How can a small helical protein cover a surface that mixes aromatic rings and leucines with charged side chains and exposed backbone? Nonpolar groups gain from burial, whereas polar groups need a partner to replace the water they lose. A site on pyridoxamine 5'-phosphate oxidase from Clostridiaceae posed this problem for a 70-residue minibinder. All structures and binding outcomes here were computed, not measured.

Target sequence: MDEIIKLFKENGFGFLATVDNGRPRVRPFGFMTWDKGKLYFCTNSTKKVYKQLLESPYIEYSTTSKDMITGRISGKVVFSDDKDKKELVLNSSELVKKLYKSSDNPIFKIFYIEHGTATISDLTGENSKEIEF

Starting binder: MEEEFFEILREIRNSIDEGEVSDEVYSRLVELIKKIEDEELREIALDYLSDTKNARKAYKAAFFIMSYLD

Folding the sequences together gives this model.
């Protein structure tokens, strides 16, 4: 997990896959932070991705580094109303904080993955690792 | 606009080890941001990048815009 979290922090952004009425959707998406075994993301309650996750809470997040190292994580998301965690996530990104201004903003939503599958691989495939967490 | 944005993103990513983007890349990014219809997003991105050619900040701003616009 430490290796994958380092990759996600260094890249900061990737792509999030969701399900929409049985069809795949994907968009650019930011990883926010790792805290106490949870991978945190955020969204806006007015976005399609928010509605998709409420209906089907399964994701895969993928990012590929400049050196062509790819990290993937899949699992079930859990939305959180915890004010301390909303503050933690808000403060993890200068741009997110500028956009929402306060963790009390009613459209600012956070979610996390606690359990799932994580992979890291390179161009050769020889150094691939898969971890359940 | 999407095609041009990916080109700029690639150039920014290649500049991260150098610390700054070129004046040309910075100007092209700013011009694309000015075309964003969402006024609040446009202002946030321009403010975030004001007076800096830091390559990591430029990369974050470009990706943030892409993420927000779907």
């Amino acid at each position: 997990m430490d290796e994958i979290i380092k990759l996600f922090k260094e890249n900061g952004f990737g792509f999030l896959a969701t399900v929409d009425n049985g069809r795949p959707r994907v968009r650019p998406f930011g990883f926010m932070t790792w805290d106490k075994g949870k991978l945190y993301f955020c969204t806006n309650s007015t976005k399609k991705v928010y509605k998709q996750l409420l209906e089907s809470p399964y994701i895969e997040y993928s990012t590929t580094s400049k050196d062509m190292i790819t990290g993937r994580i899949s699992g079930k998301v859990v939305f959180s109303d915890d004010k301390d965690k909303k503050e933690l996530v808000l403060n993890s990104s200068e741009l997110v904080k500028k956009l929402y201004k306060s963790s009390d903003n009613p459209i600012f939503k956070i979610f996390y993955i606690e359990h799932g599958t994580a992979t890291i691989s390179d161009l050769t495939g020889e150094n691939s690792k898969e971890i359940e967490f | 606009m999407e095609e041009e944005f990916f080109e700029i993103l690639r150039e920014i990513r290649n500049s991260i080890d150098e610390g700054e983007v070129s004046d040309e890349v910075y100007s092209r990014l700013v011009e694309l941001i000015k075309k964003i219809e969402d006024e609040e997003l446009r202002e946030i991105a321009l403010d975030y990048l004001s007076d800096t050619k830091n390559a990591r900040k430029a990369y974050k701003a470009a990706f943030f815009i892409m993420s927000y616009l779907d």

The target offered a strand patch around Phe13, Phe15 and Pro28, and a helical patch where Leu95, Val96 and Leu99 lay among charged residues. The binder's fourth helix met the first with Phe63 and the second with Phe64. Its third helix also lay along the helical patch, while its first reached target Lys66. Each mutant was built on and compared with the reference, the best design so far. Substitutions always refer to the binder.

For Tyr48Asn with Phe64Tyr, predicted affinity was severely compromised. Binder Tyr48 had rested against target Glu94 and Leu95, and Phe64 against target Leu95, Val96 and Leu99. The mutant could not be placed reliably. Removing one ring and adding a hydroxyl to the other probably suited this nonpolar patch poorly.

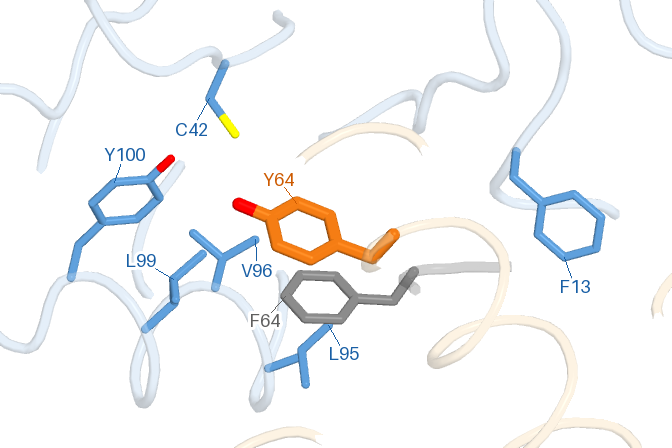
Phe64Tyr near target Leu95, Val96 and Leu99, with the old side chain gray, the new one orange and target residues blue. In every panel, a dashed line is a polar contact in that particular model; the text goes by what most predictions agree on, which may be fewer bonds.

With Glu40Asn and Phe64Leu, modelled binding suffered. Asparagine lacked the charge that had paired binder Glu40 with target Lys101, and leucine offered the helical patch less surface than phenylalanine. Either could have mattered, but the bound arrangement was uncertain.

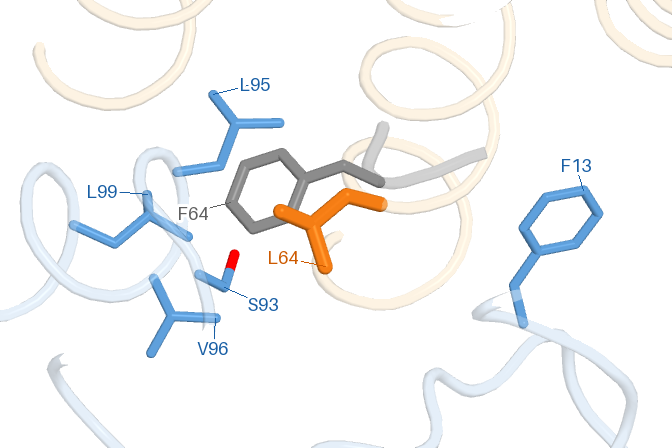
Phe64Leu beside target Leu95, Val96 and Leu99.

Carrying Phe63Tyr and Asp70Asn, the computed complex appeared about as stable as the reference, which was retained. Binder Tyr63 gained a hydrogen bond to the backbone of target Gly14 but left Phe15, and the terminal Asn70 met target Pro28. Binder Arg13 lost its hydrogen bond to target Ser65, so gains and losses may have cancelled.

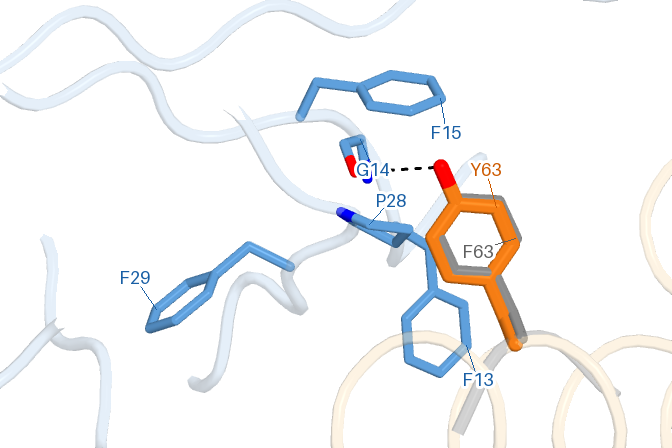
Phe63Tyr among target Phe13, Gly14, Phe15 and Pro28.

The Glu40Asp, Tyr48Leu mutant was predicted to bind far worse, and no dependable geometry emerged. Aspartate kept the charge but had less reach toward target Lys101, while leucine may have been a poor replacement for a broad ring over target Glu94 and Leu95.

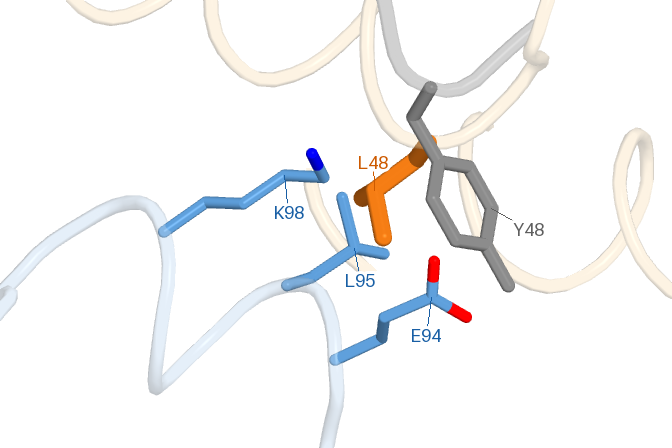
Tyr48Leu, overlaid on the reference pose, near target Glu94, Leu95 and Lys98.

Applied together, Lys60Ala and Met66Leu favored predicted binding, and this mutant became the reference. These fourth-helix positions kept their respective target partners, Phe13 and Pro28. Nearby, binder Tyr59 reached target Phe13, and binder Phe63 exchanged target Phe15 for Phe29. Trimming a long, charged side chain may have let the rings settle, although the leucine could also have contributed.

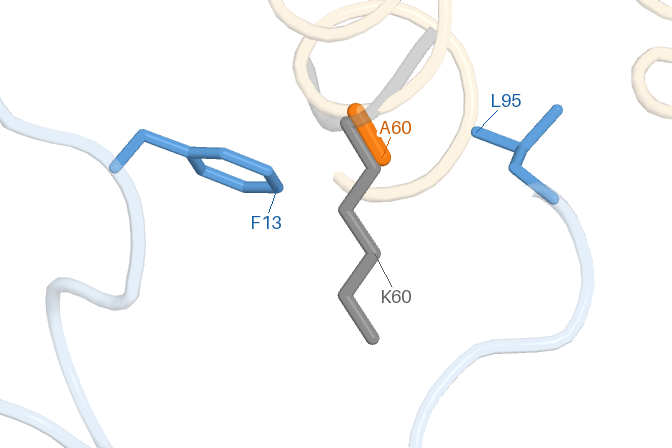
Lys60Ala with target Phe13 and Leu95.

Computed binding by the Arg13Leu, Leu66Met mutant trailed the reference by a wide margin. In the binder's first helix, Arg13 had donated hydrogen bonds to the backbone of target Thr64 and Ser65. Leucine's side chain could not, and it found no lasting partner. The restored methionine only grazed target Pro28, and binder Phe6 lost its contact with target Phe15.

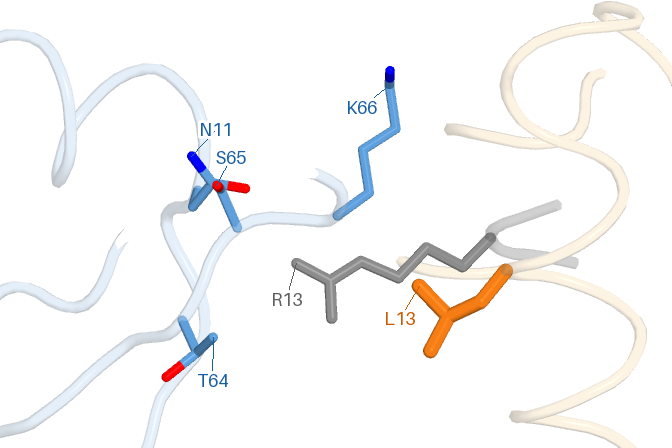
Arg13Leu near target Thr64, Ser65 and Lys66.

Expected affinity for Arg13Ile with Tyr59His was greatly reduced. Isoleucine gave up the same backbone bonds, and histidine did not maintain tyrosine's contact with target Phe13. Binder Phe6, Phe63 and Phe64 also lost contacts, suggesting a loosening that spread across the interface.

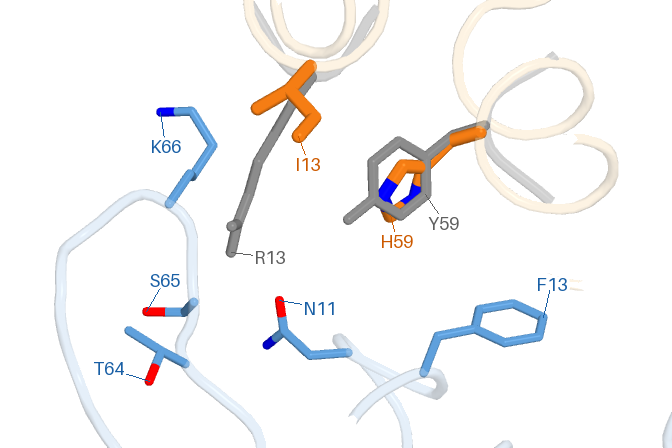
Arg13Ile and Tyr59His with target Phe13, Thr64, Ser65 and Lys66.

With Tyr59Phe and Phe63Asn, predicted binding suffered badly. The ring of binder Phe63 had spanned target Phe13, Gly14, Pro28 and Phe29, whereas the small, polar asparagine reached only Phe13. Binder positions 59 and 60 both lost their hold on that residue. Uncovering the strand patch was the likely cost.

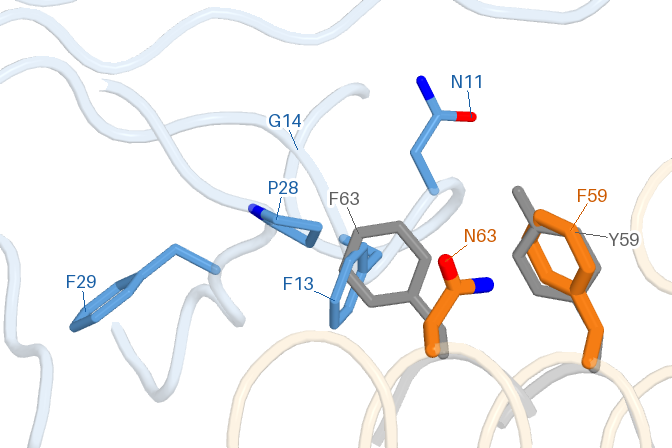
Phe63Asn and Tyr59Phe near target Asn11, Phe13, Pro28 and Phe29.

Carrying Ala60Gly and Phe63Ser, the modelled complex appeared less stable than the reference. Serine likewise kept only target Phe13, while glycine left that ring and may have weakened the helix. New contacts from binder Leu9 and Leu66 to target Phe13, and a hydrogen bond from binder Tyr59 to the backbone of target Asn11, apparently did not compensate.

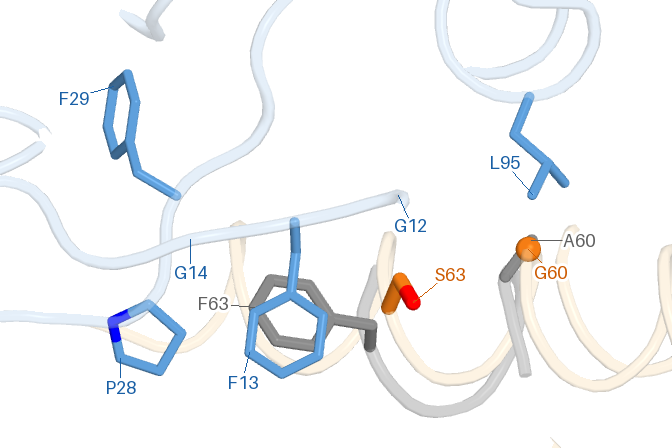
Phe63Ser and Ala60Gly with target Phe13, Pro28, Phe29 and Leu95.

The Phe6Met, Phe64Ile mutant was expected to bind much worse, and its position on the target was unresolved. One ring had faced target Phe15 and the other the helical patch. Both replacements were hydrophobic, which suggested that size and shape mattered as well as greasiness.

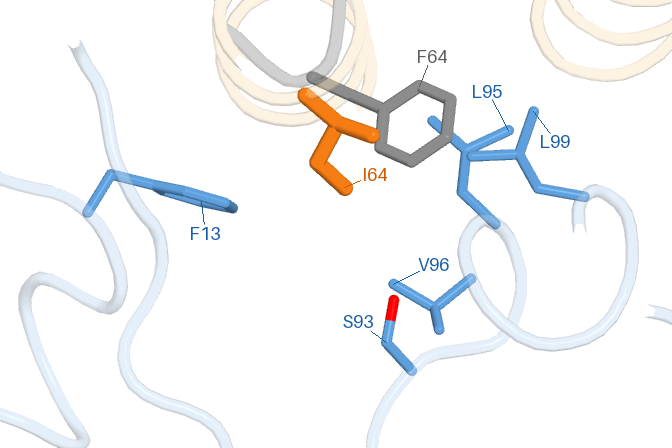
Phe64Ile near target Leu95, Val96 and Leu99.

Introducing Phe6Trp and Ala45Asn favored computed binding, and both were carried forward. The larger indole kept target Phe15 and extended to Pro28, which binder Leu66 released. In the binder's third helix, Asn45 merely brushed target Leu95, and Glu40 gained contact with target Leu99. Broader aromatic coverage was a plausible explanation, though neither substitution was tested alone.

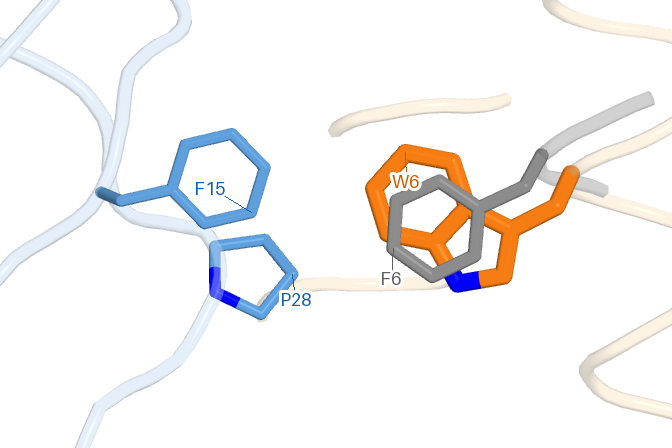
Phe6Trp beside target Phe15 and Pro28.

Predicted binding by the Glu40Tyr, Ala60Phe mutant fell far behind the reference. No trustworthy complex was obtained. Tyrosine could not preserve the salt bridge to target Lys101, and phenylalanine may have crowded a space where alanine already touched target Phe13.

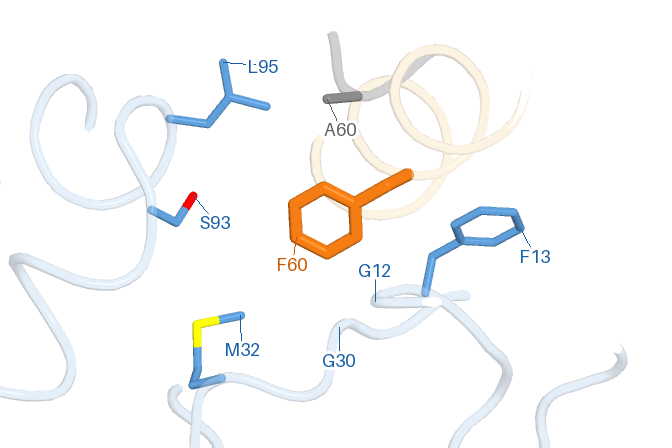
Ala60Phe among target Phe13, Gly30, Met32 and Leu95.

For Arg13Asp with Asp70Tyr, modelled affinity was essentially unaltered, and the reference stood. Binder Arg13 had by now been only skimming the target. Aspartate formed a salt bridge and a backbone hydrogen bond with target Lys66, but binder Asp17 lost its bridge to that lysine, so one acid seemed simply to replace another. Binder Tyr70 kept the existing contacts with target Arg27 and Pro28.

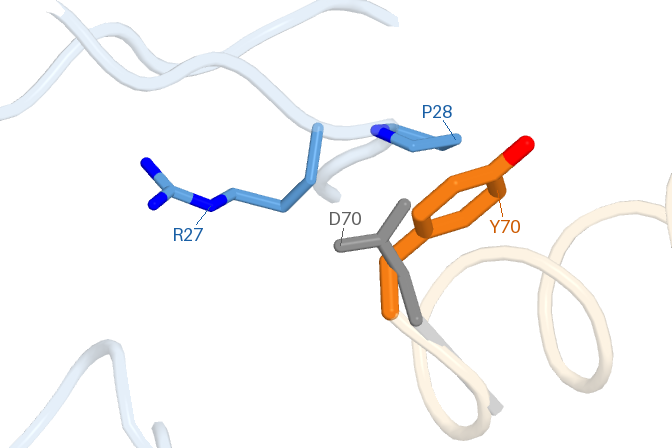
Asp70Tyr beside target Arg27 and Pro28.

With Ala61Ser and Asp70Ser, predicted binding improved, giving a new reference. Binder Ser61, like the alanine before it, hardly reached target Leu95, and Ser70 kept target Arg27 while losing Pro28. These contacts did not explain the gain.

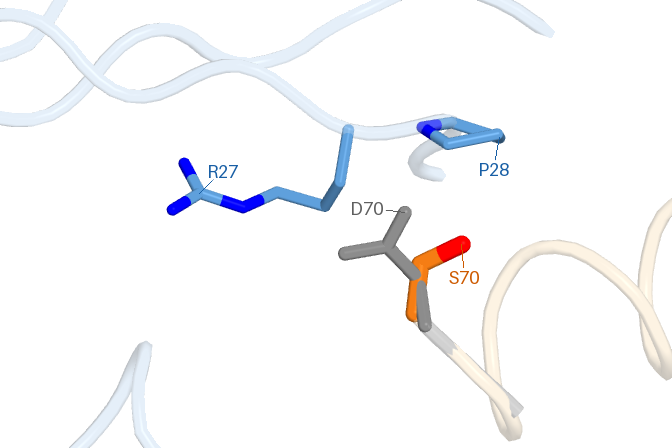
Asp70Ser beside target Arg27 and Pro28.

Carrying Arg13Asn and Phe64Ser, the computed complex looked less stable than the reference. Asparagine made a backbone hydrogen bond with target Lys66, but serine only grazed target Leu95 and abandoned Val96 and Leu99. Binder Glu40 also left target Leu99. Lost nonpolar burial probably outweighed the polar gain.

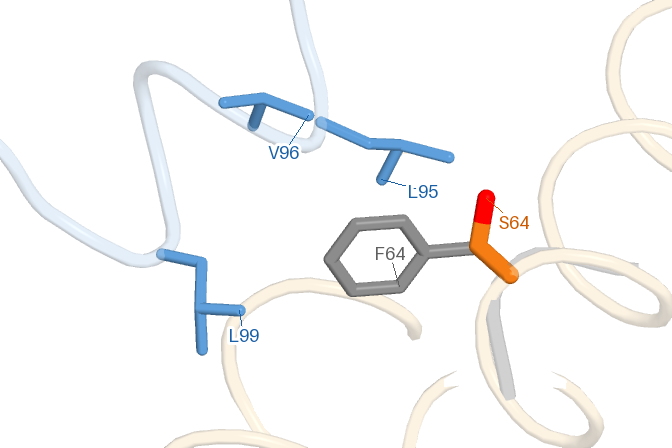
Phe64Ser facing target Leu95, Val96 and Leu99.

The Arg13Tyr, Ile44Ala mutant was predicted to bind better and became the reference. Tyrosine lay against target Lys66 as arginine had, and alanine retained target Lys98 and Leu99. Binder Asp47 added close contact with target Lys98, while binder Glu40 lost both target Leu99 and its bridge to Lys101. The smaller residue may have let the third helix reseat, but its share could not be separated from the tyrosine's.

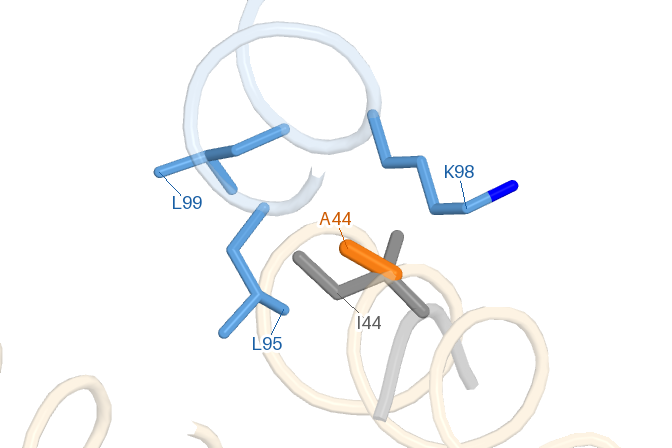
Ile44Ala with target Leu95, Lys98 and Leu99.

Applied to this reference, Phe63Trp and Phe64Tyr disfavored modelled binding. Tryptophan reached target Phe15 and traded side-chain packing with target Phe29 for a hydrogen bond to its backbone. Tyrosine kept the old partners, binder Lys57 paired with target Glu94, and binder Leu66 regained target Pro28. The contacts alone did not explain the decline, though burying a hydroxyl or fitting a bulkier ring may have been costly.

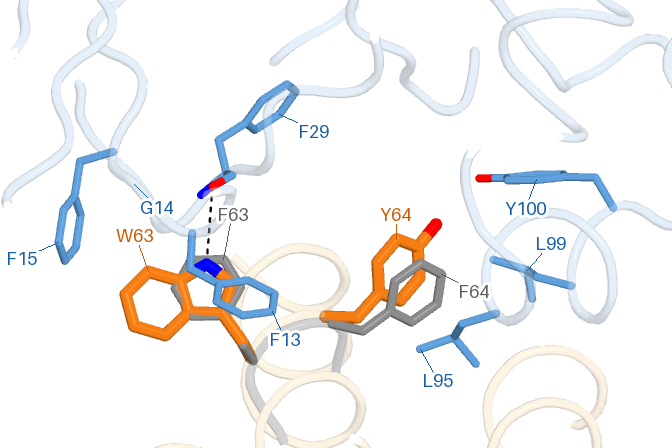
Phe63Trp and Phe64Tyr among target Phe13, Phe15, Phe29, Leu95 and Leu99.

Expected binding by the Glu40His, Ala44Asp mutant lagged far behind the reference, with no reliable placement. Binder Glu40 had been marginal at the interface, whereas Ala44 had sat against target Lys98 and Leu99. A carboxylate pressed against leucine probably carried a desolvation penalty despite the nearby lysine, although the histidine could also have hurt.

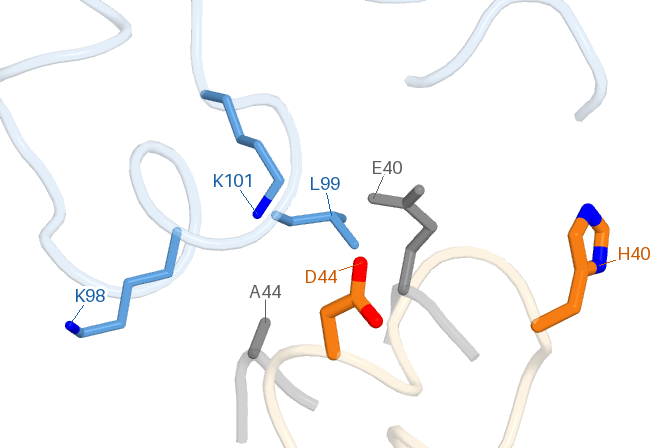
Ala44Asp and Glu40His, overlaid on the reference pose, near target Lys98, Leu99 and Lys101.

The best design overall was therefore the Arg13Tyr, Ile44Ala mutant, which also carried Phe6Trp, Ala45Asn, Lys60Ala, Ala61Ser, Met66Leu and Asp70Ser. It was predicted to bind far better than the starting binder, through a confidently modelled interface.

Final binder: MEEEFWEILREIYNSIDEGEVSDEVYSRLVELIKKIEDEELREANLDYLSDTKNARKAYASAFFILSYLS

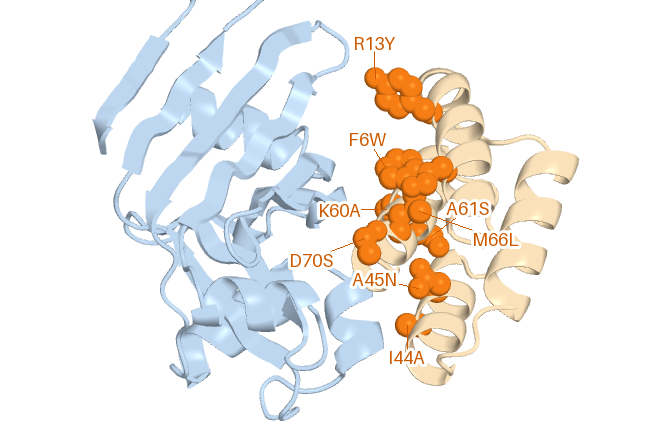
The final complex, with the target pale blue, the binder pale orange and side chains that differ from the start as orange spheres.

Taken together, the predictions favored an aromatic core on the binder: Phe63, flanked by Trp6 and Tyr59, over the target's strands, and Phe64 with Tyr48 over its helical patch. Alanine suited the close approaches at binder positions 44 and 60. Around this core, binder Asp17 and Asp47 paired with target Lys66 and Lys98, Ser67 bonded to the backbone of target Pro28, and Tyr68 to target Asn44 and Lys47, although these binder residues were never varied. The best design also placed tyrosine at 13, against target Lys66, and serine at 70, against target Arg27.

The predictions disfavored mutants with any tested replacement of binder Phe64 or Tyr48, small polar residues at 63, leucine or isoleucine at 13, phenylalanine or glycine at 60, or an acid at 44. Replacing binder Tyr59 or Glu40 also accompanied losses, even though the Glu40 salt bridge appeared dispensable. Because substitutions came in pairs, each preference remained an inference, but the favored pattern was flat rings on the nonpolar patches, small side chains where the helices came close, and polar partners at the rim.